# Tuning a nanobody against a bacterial DUF5678 protein

The starting design is a 114-residue nanobody with no settled way of sitting on its target, a bacterial DUF5678 domain-containing protein. Every structure here is modelled, and every effect comes from comparing predictions, with nothing measured.

Target, possibly one domain of the protein: MKSVRMAKDPNHACFTKHLQKLVKTHGGKWVVIAGGSLIGVASEGELKKLTALARKRHPKDIPLIAPIPRKEDVECIL

Starting nanobody: QVQLVESGGGLVQAEGSLRLSCLVSGDDFFFSLLGWYRQAPGKQREFVARIFNELYIHYADSVRGRFTISKDNSKKTLYLQMGSLQPEDTAVYYCRLGFSEEYWGQGTQVTVSS

This is the structural model for those sequences.
């Protein structure tokens, strides 16, 4: 096993960990993640408040703010 | 702005293999829908494969079982491993990034000789 201190982004890891549930239940909304933790899910109109909360809780981190894809956009049939 | 640069195309004999790469510059790689399309002379561009976050992977029926799409988030690089190549796979291969927006590379030629 290689013992490599990789430049992994804990916010990306958190996003991937929750992605299937987020797509299933919150497609089309936004997720905010900071400090490696899910801060919340919001509609576009609520996103500023949620982002501010993330920055308050984790002032040394840059929050991950990402749209949650809709199920049909990631599972589309060709 | 997003830029996409394909590489790895070339001439290969039937039943051969190639690996295509697409280097993505810009901020959207991790959160984007990534894909490969191809266009043979005189035909419309057609879907080959797409991937989102390693969890959602789809292939065109014509390549299923022969091609494998993958990505390396740390290198911001999308891959297409092509095996059991046939002359009908001859085309310019394009990588694509985006859900609603469409960012395309300039393409890389793959030629499969009999």
């Amino acid at each position: 096993m290689k013992s490599v201190r990789m430049a992994k982004d804990p916010n990306h890891a958190c996003f991937t960990k929750h992605l299937q549930k987020l797509v299933k239940t919150h497609g089309g909304k936004w997720v905010v993640i900071a400090g490696g933790s899910l801060i919340g899910v919001a509609s576009e109109g609520e996103l500023k408040k949620l982002t501010a909360l993330a920055r308050k809780r984790h002032p040394k981190d840059i929050p991950l703010i990402a749209p949650i894809p809709r199920k049909e956009d990631v599972e589309c049939i060709l | 702005q997003v830029q996409l640069v394909e590489s790895g195309g070339g001439l290969v004999q039937a039943e051969g293999s190639l690996r295509l790469s697409c280097l993505v510059s810009g901020d959207d790689f991790f959160f984007s829908l990534l894909g490969w399309y191809r266009q043979a002379p005189g035909k419309q561009r057609e879907f080959v494969a797409r991937i989102f976050n390693e969890l959602y992977i789809h292939y065109a029926d014509s390549v299923r079982g022969r091609f494998t799409i993958s990505k390396d988030n740390s290198k911001k690089t999308l891959y297409l491993q092509m095996g059991s190549l046939q002359p009908e796979d001859t085309a310019v291969y394009y990588c694509r990034l985006g859900f609603s927006e469409e960012y395309w590379g300039q393409g890389t030629q793959v030629t499969v000789s009999s």

Numbering runs sequentially along each chain, without an antibody scheme. Swaps are always in the binder, and the residues they touch are the target's. Each round edits the parent sequence, the best design so far.

## The CDR1 and CDR2 loops

Round 1 makes F52N+N53L in CDR2, where neither residue has reliable contacts. The predicted verdict is reduced binding. The variant doesn't settle either, so no contact explains the drop, and the parent sequence stays.

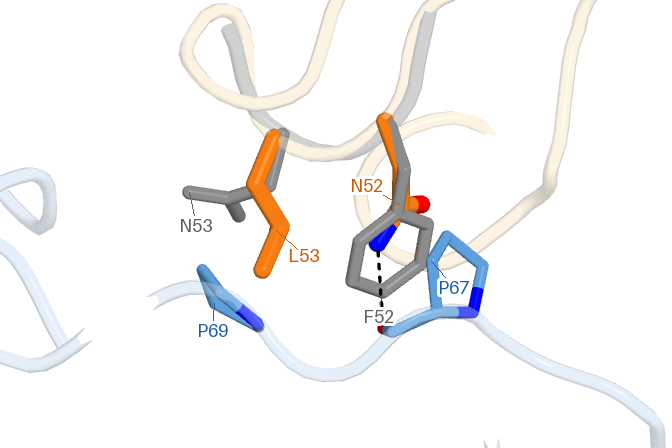
F52N+N53L near target P67 and P69, with the old binder overlaid on the new pose, old side chains gray, new ones orange and target residues blue. Dashes in these pictures mark polar contacts in a single prediction; the text counts only contacts that most of the models share.

Round 2 starts from the same unplaced loop. If you make F52L+L55V, predicted binding goes down. There is still no trustworthy pose to interpret, and both swaps are dropped.

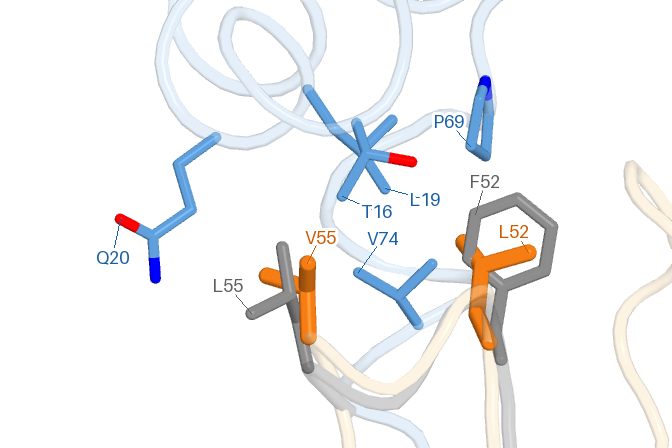
F52L+L55V with target T16, L19, Q20, P69 and V74.

For round 3, consider F30Y+F31Y, at two CDR1 phenylalanines with no defined partners. Predicted affinity is raised, and this becomes the parent sequence. The binder now docks: Y31 hydrogen bonds to target H12 and packs against H12, F15, L64 and A66, while Y30 has no consistent partner. A ring that also offers a hydroxyl plausibly suits this partly polar patch, though the swaps aren't tested separately.

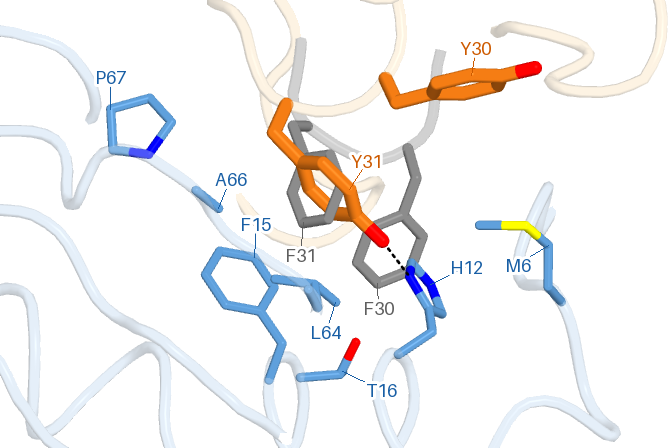
F30Y+F31Y with target M6, H12, F15, L64 and A66.

Round 4 tries F52L+I57V. F52 rests against target F15, L19, P69 and V74, while I57 has no lasting contact. The computed verdict is sharply reduced binding, and the pair is discarded. The pose becomes uncertain, perhaps because leucine cannot cover that hydrophobic surface as a broad ring does.

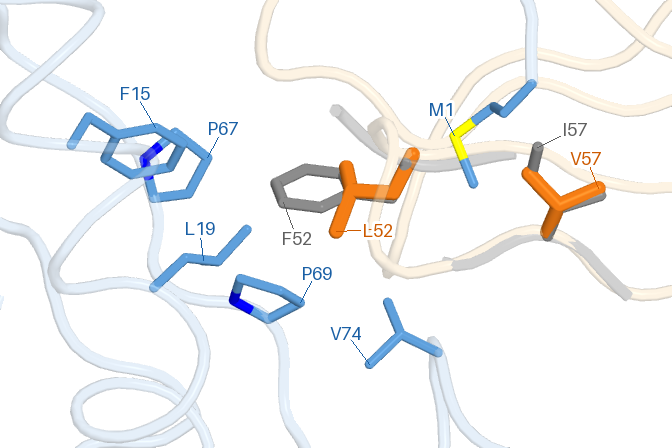
F52L+I57V overlaid on the earlier pose, with target F15, L19, P69 and V74.

In round 5, Y31 holds the target's H12 patch and L55 leans on L19. If you make Y31N+L55I, predicted binding goes far down, so the parent sequence stands. No reliable docking remains. Asparagine can hydrogen bond, but probably lacks tyrosine's reach and packing surface.

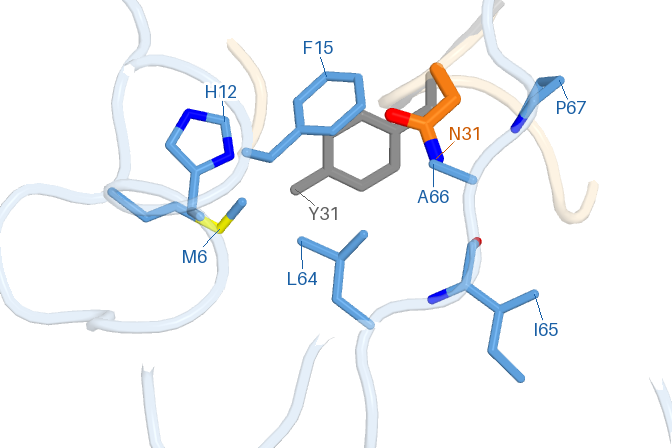
Y31N overlaid on the earlier pose, with target H12, F15, L64 and A66.

Round 6 considers L55I+H58R, where L55 touches target L19 and H58 touches C76. Modelled affinity is raised, and both swaps carry forward. I55 spreads across T16, L19 and Q20, and R58 lies against E75 and hydrogen bonds to its backbone. A long, positive side chain should suit this acidic stretch. L55I is evidently tolerable here, which points to Y31N as round 5's likelier problem.

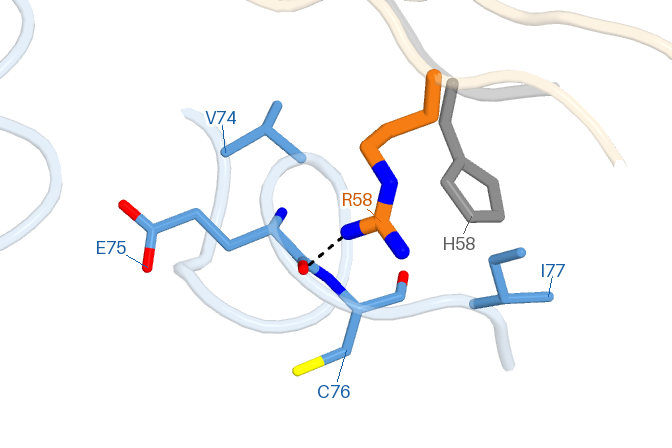
H58R with target V74, E75, C76 and I77.

## CDR3 and the surface around target P67

Round 7 brings F52I+F99L. F52 covers target F15, L19, P69 and V74, and CDR3's F99 lies on P67, P69 and D73. The predicted verdict is greatly reduced binding, and neither swap is kept. The binder loses its defined placement, possibly because both rings provided flat surfaces for the target's prolines.

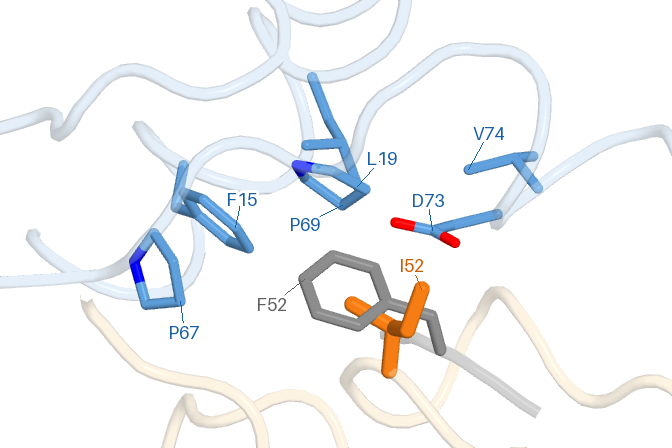
F52I with target F15, L19, P69 and V74.

Before round 8, N53 packs against target F15 and L19 and hydrogen bonds to T16, while S100 has no regular partner. If you make N53S+S100L, predicted binding goes up, giving a new parent sequence. S53 only grazes L19, but L100 reaches W30 and L47. The binder shifts: I55 forms a backbone hydrogen bond with I77, R50 meets D73, and F52 trades V74 for P67, while F99 leaves P69 and D73. The new hydrophobic contact and backbone pairing may outweigh the lost bond to T16.

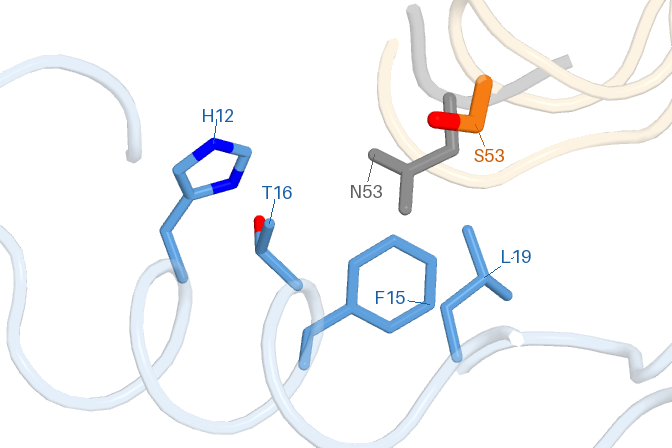
N53S with target H12, F15, T16 and L19.

Consider L33I+E102T in round 9. L33 brushes target P67, P69 and V74, and E102 makes no stable contact. Expected affinity is lowered a great deal, and the pair is set aside. I33 packs against P69, D73 and V74, while T102 finds no partner. The binder moves, with F52 regaining V74 but losing F15 and P67. That rearrangement may be the cost, though either swap could cause it.

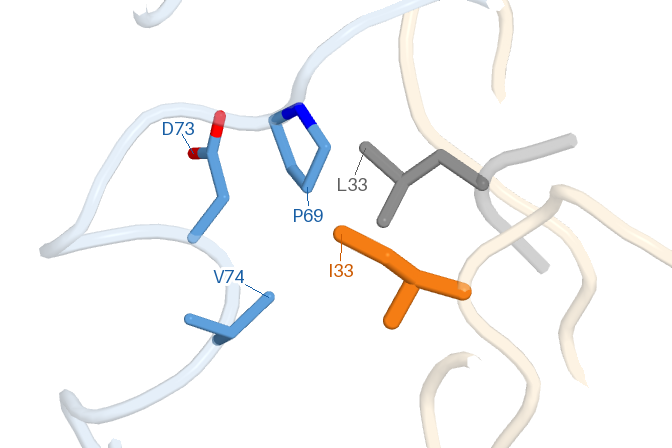
L33I with target P69, D73 and V74.

Round 10 makes G98D+F99H. G98 skims target P67, and F99 sits against W30, I65, A66 and P67. The computed verdict is much improved binding, and both swaps join the parent sequence. D98 still only skims P67. H99 keeps P67, hydrogen bonds to the backbone of I65, and uses its own backbone to bond with W30. A compact polar ring seems suited to a strand with backbone groups available, although D98 could also help by shaping the loop.

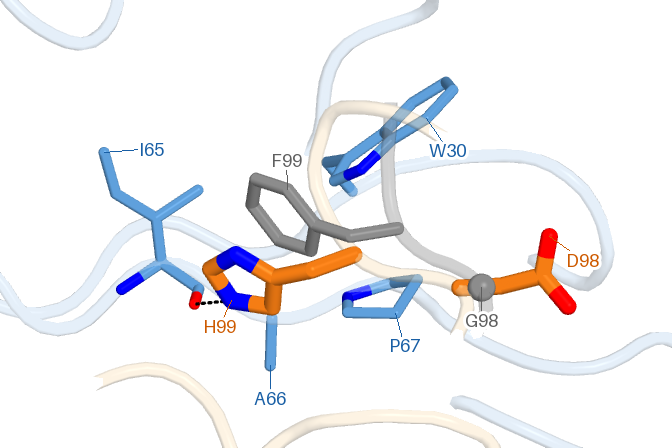
G98D+F99H with target W30, I65, A66 and P67.

## CDR2 and the target's tail

At round 11, Y56 bridges the target's helix (L19, Q20, V23) and tail (V74, E75, C76). R58 packs against D73 and V74 and forms a salt bridge with E75. If you make Y56F+R58Y, predicted binding goes steeply down, and the parent sequence is unchanged. The docking is no longer dependable. Losing the charge pair is a likely cause, but the missing hydroxyl at 56 may matter too.

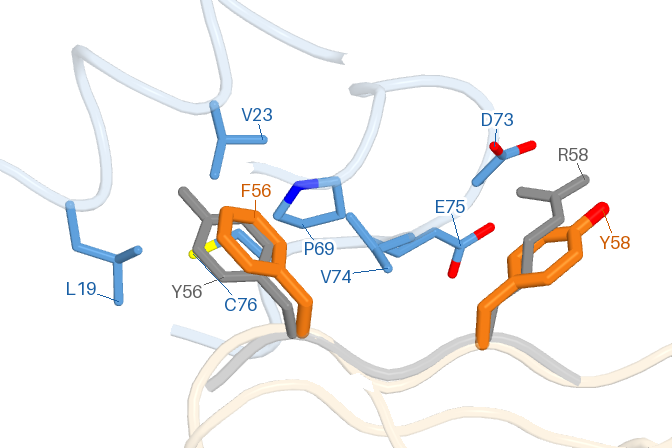
Y56F+R58Y overlaid on the earlier pose, with target L19, V23, D73, V74 and E75.

For round 12, consider I55L+H99Y. I55 touches target L19 and L78 and pairs with I77's backbone, while H99 bonds to W30 and I65. Predicted affinity is lowered substantially, so both are dropped. L55 keeps I77 and L78 but loses L19. Y99 keeps the I65 bond but only packs against W30, and Y56 slips off Q20 and E75. The larger ring and altered branching may each disturb a close fit.

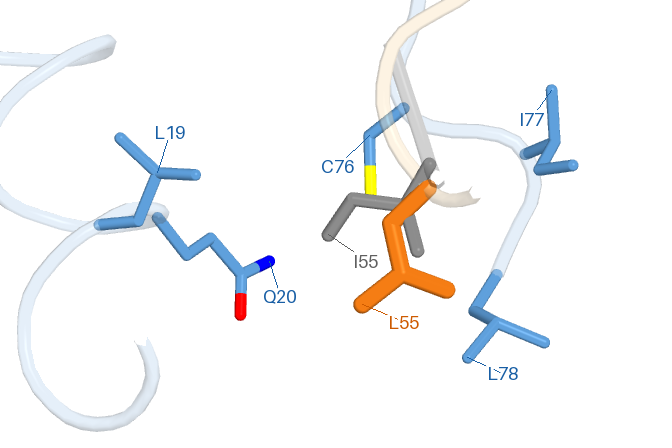
I55L with target L19, Q20, I77 and L78.

Round 13 tests Y56I+I57L. Y56 spans the target's helix and tail, and I57 pairs with E75's backbone and rests on I77. The modelled verdict is strongly reduced binding, and the parent sequence stays. I56 reaches only V74, L57 keeps just the backbone bond, and I55 loses its pairing with I77. A new salt bridge from R58 to D73 apparently cannot make up for the lost packing.

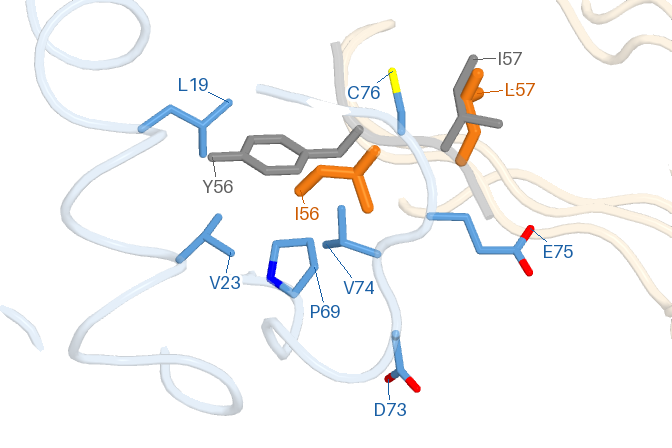
Y56I+I57L with target L19, V23, V74, E75 and C76.

Round 14 changes Y56, with its helix and tail contacts, and H99, bonded to target W30 and I65. If you make Y56L+H99V, expected binding goes far down, and neither carries forward. No convincing pose emerges, plausibly because small aliphatic side chains replace polar rings at two separate anchors.

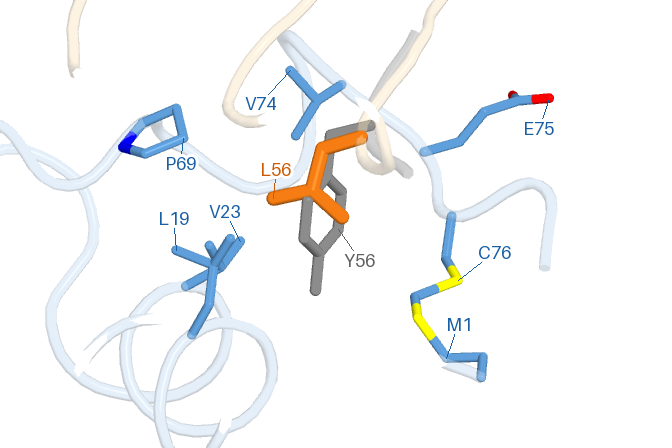
Y56L with target L19, V23, V74, E75 and C76.

## CDR1 and its partner loops

Consider L33I+L100I in round 15. L33 sits on target P69, and L100 lightly touches W30, L47 and I65. Computed affinity is raised, making this the parent sequence. I33 covers both P67 and P69, and I100 settles against L47 and I65, though F52 loses P67 and Y56 loses E75. Isoleucine's branching may fit these surfaces more snugly. L33I also appeared in round 9, so its effect seems to depend on the accompanying swap or surrounding sequence.

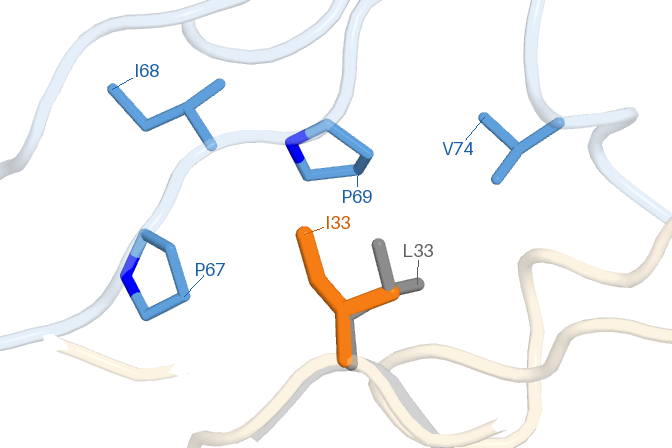
L33I with target P67, I68, P69 and V74.

Round 16 makes S32G+Y56L. S32 just reaches target P67, while Y56 contacts L19, Q20, V23, V74 and C76. The predicted verdict is heavily reduced binding, and the pair is discarded. The binder shifts, leaving G32 grazing I65 and L56 on F15 and P69. Y31 loses F15 and its bond to H12, and bonds to D9 instead. Leucine probably cannot bridge helix and tail, and glycine may loosen CDR1.

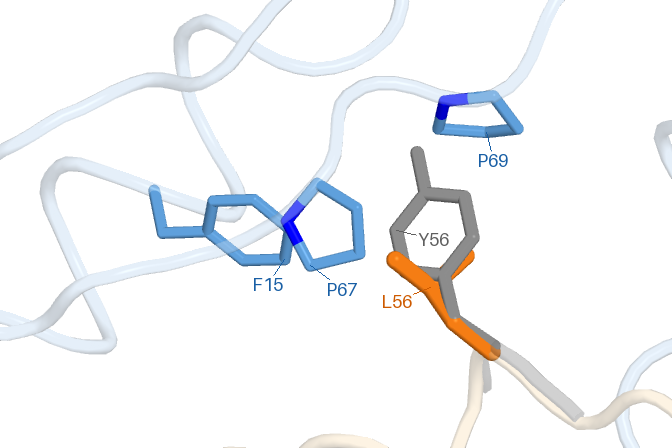
Y56L with target F15, P67 and P69, the old binder overlaid on the new pose.

In round 17, Y31 bonds to target H12 and packs against F15, L64 and A66, while I100 contacts L47 and I65. If you make Y31L+I100F, predicted binding goes sharply down, and the parent sequence remains. The placement becomes unreliable. Leucine has no hydroxyl for H12, and phenylalanine may be too bulky at 100.

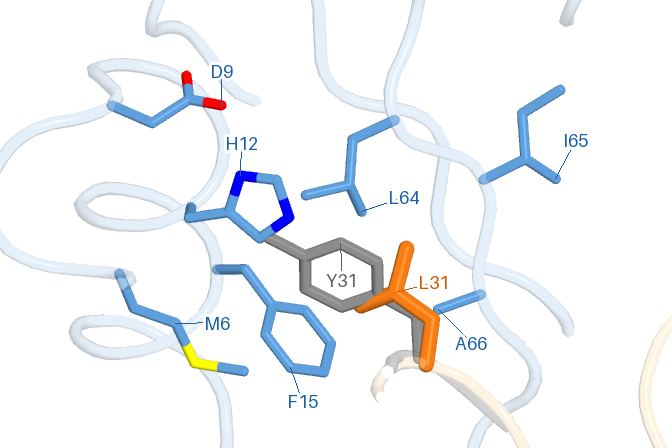
Y31L with target H12, F15, L64 and A66.

## What the target wants

The best design overall comes from round 15, with a confidently modelled interface and far better predicted binding than the start. It carries F30Y+F31Y+L33I+N53S+L55I+H58R+G98D+F99H+L100I.

Final nanobody: QVQLVESGGGLVQAEGSLRLSCLVSGDDFYYSILGWYRQAPGKQREFVARIFSEIYIRYADSVRGRFTISKDNSKKTLYLQMGSLQPEDTAVYYCRLDHIEEYWGQGTQVTVSS

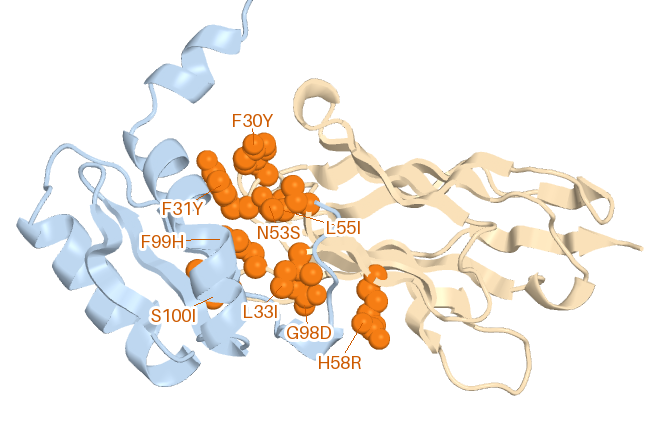
The final complex, target pale blue and binder pale orange, with side chains that differ from the start as orange spheres.

Because every swap came in a pair, preferences at single positions are inferences. The predictions favor three aromatic anchors in the binder: Y31 at target H12 and F15, F52 over F15, L19 and P69, and Y56 between the helix and tail.

Along the target's tail, they favor backbone pairing from binder I55 and I57, with positive side chains nearby. Binder R58 and framework R64 form salt bridges with E75, and R50 bonds to D73's backbone. On the target's strands, they favor a compact polar ring, H99, for W30 and I65. Branched hydrophobic residues complete the fit, with binder I100 against L47 and I65, and I33 on P67 and P69.

The changes to avoid are replacing the rings at binder positions 31, 52 and 56 with smaller side chains, removing the charge at 58, and putting bulkier rings at 99 or 100. Every variant that did so is predicted to bind less well than its parent sequence.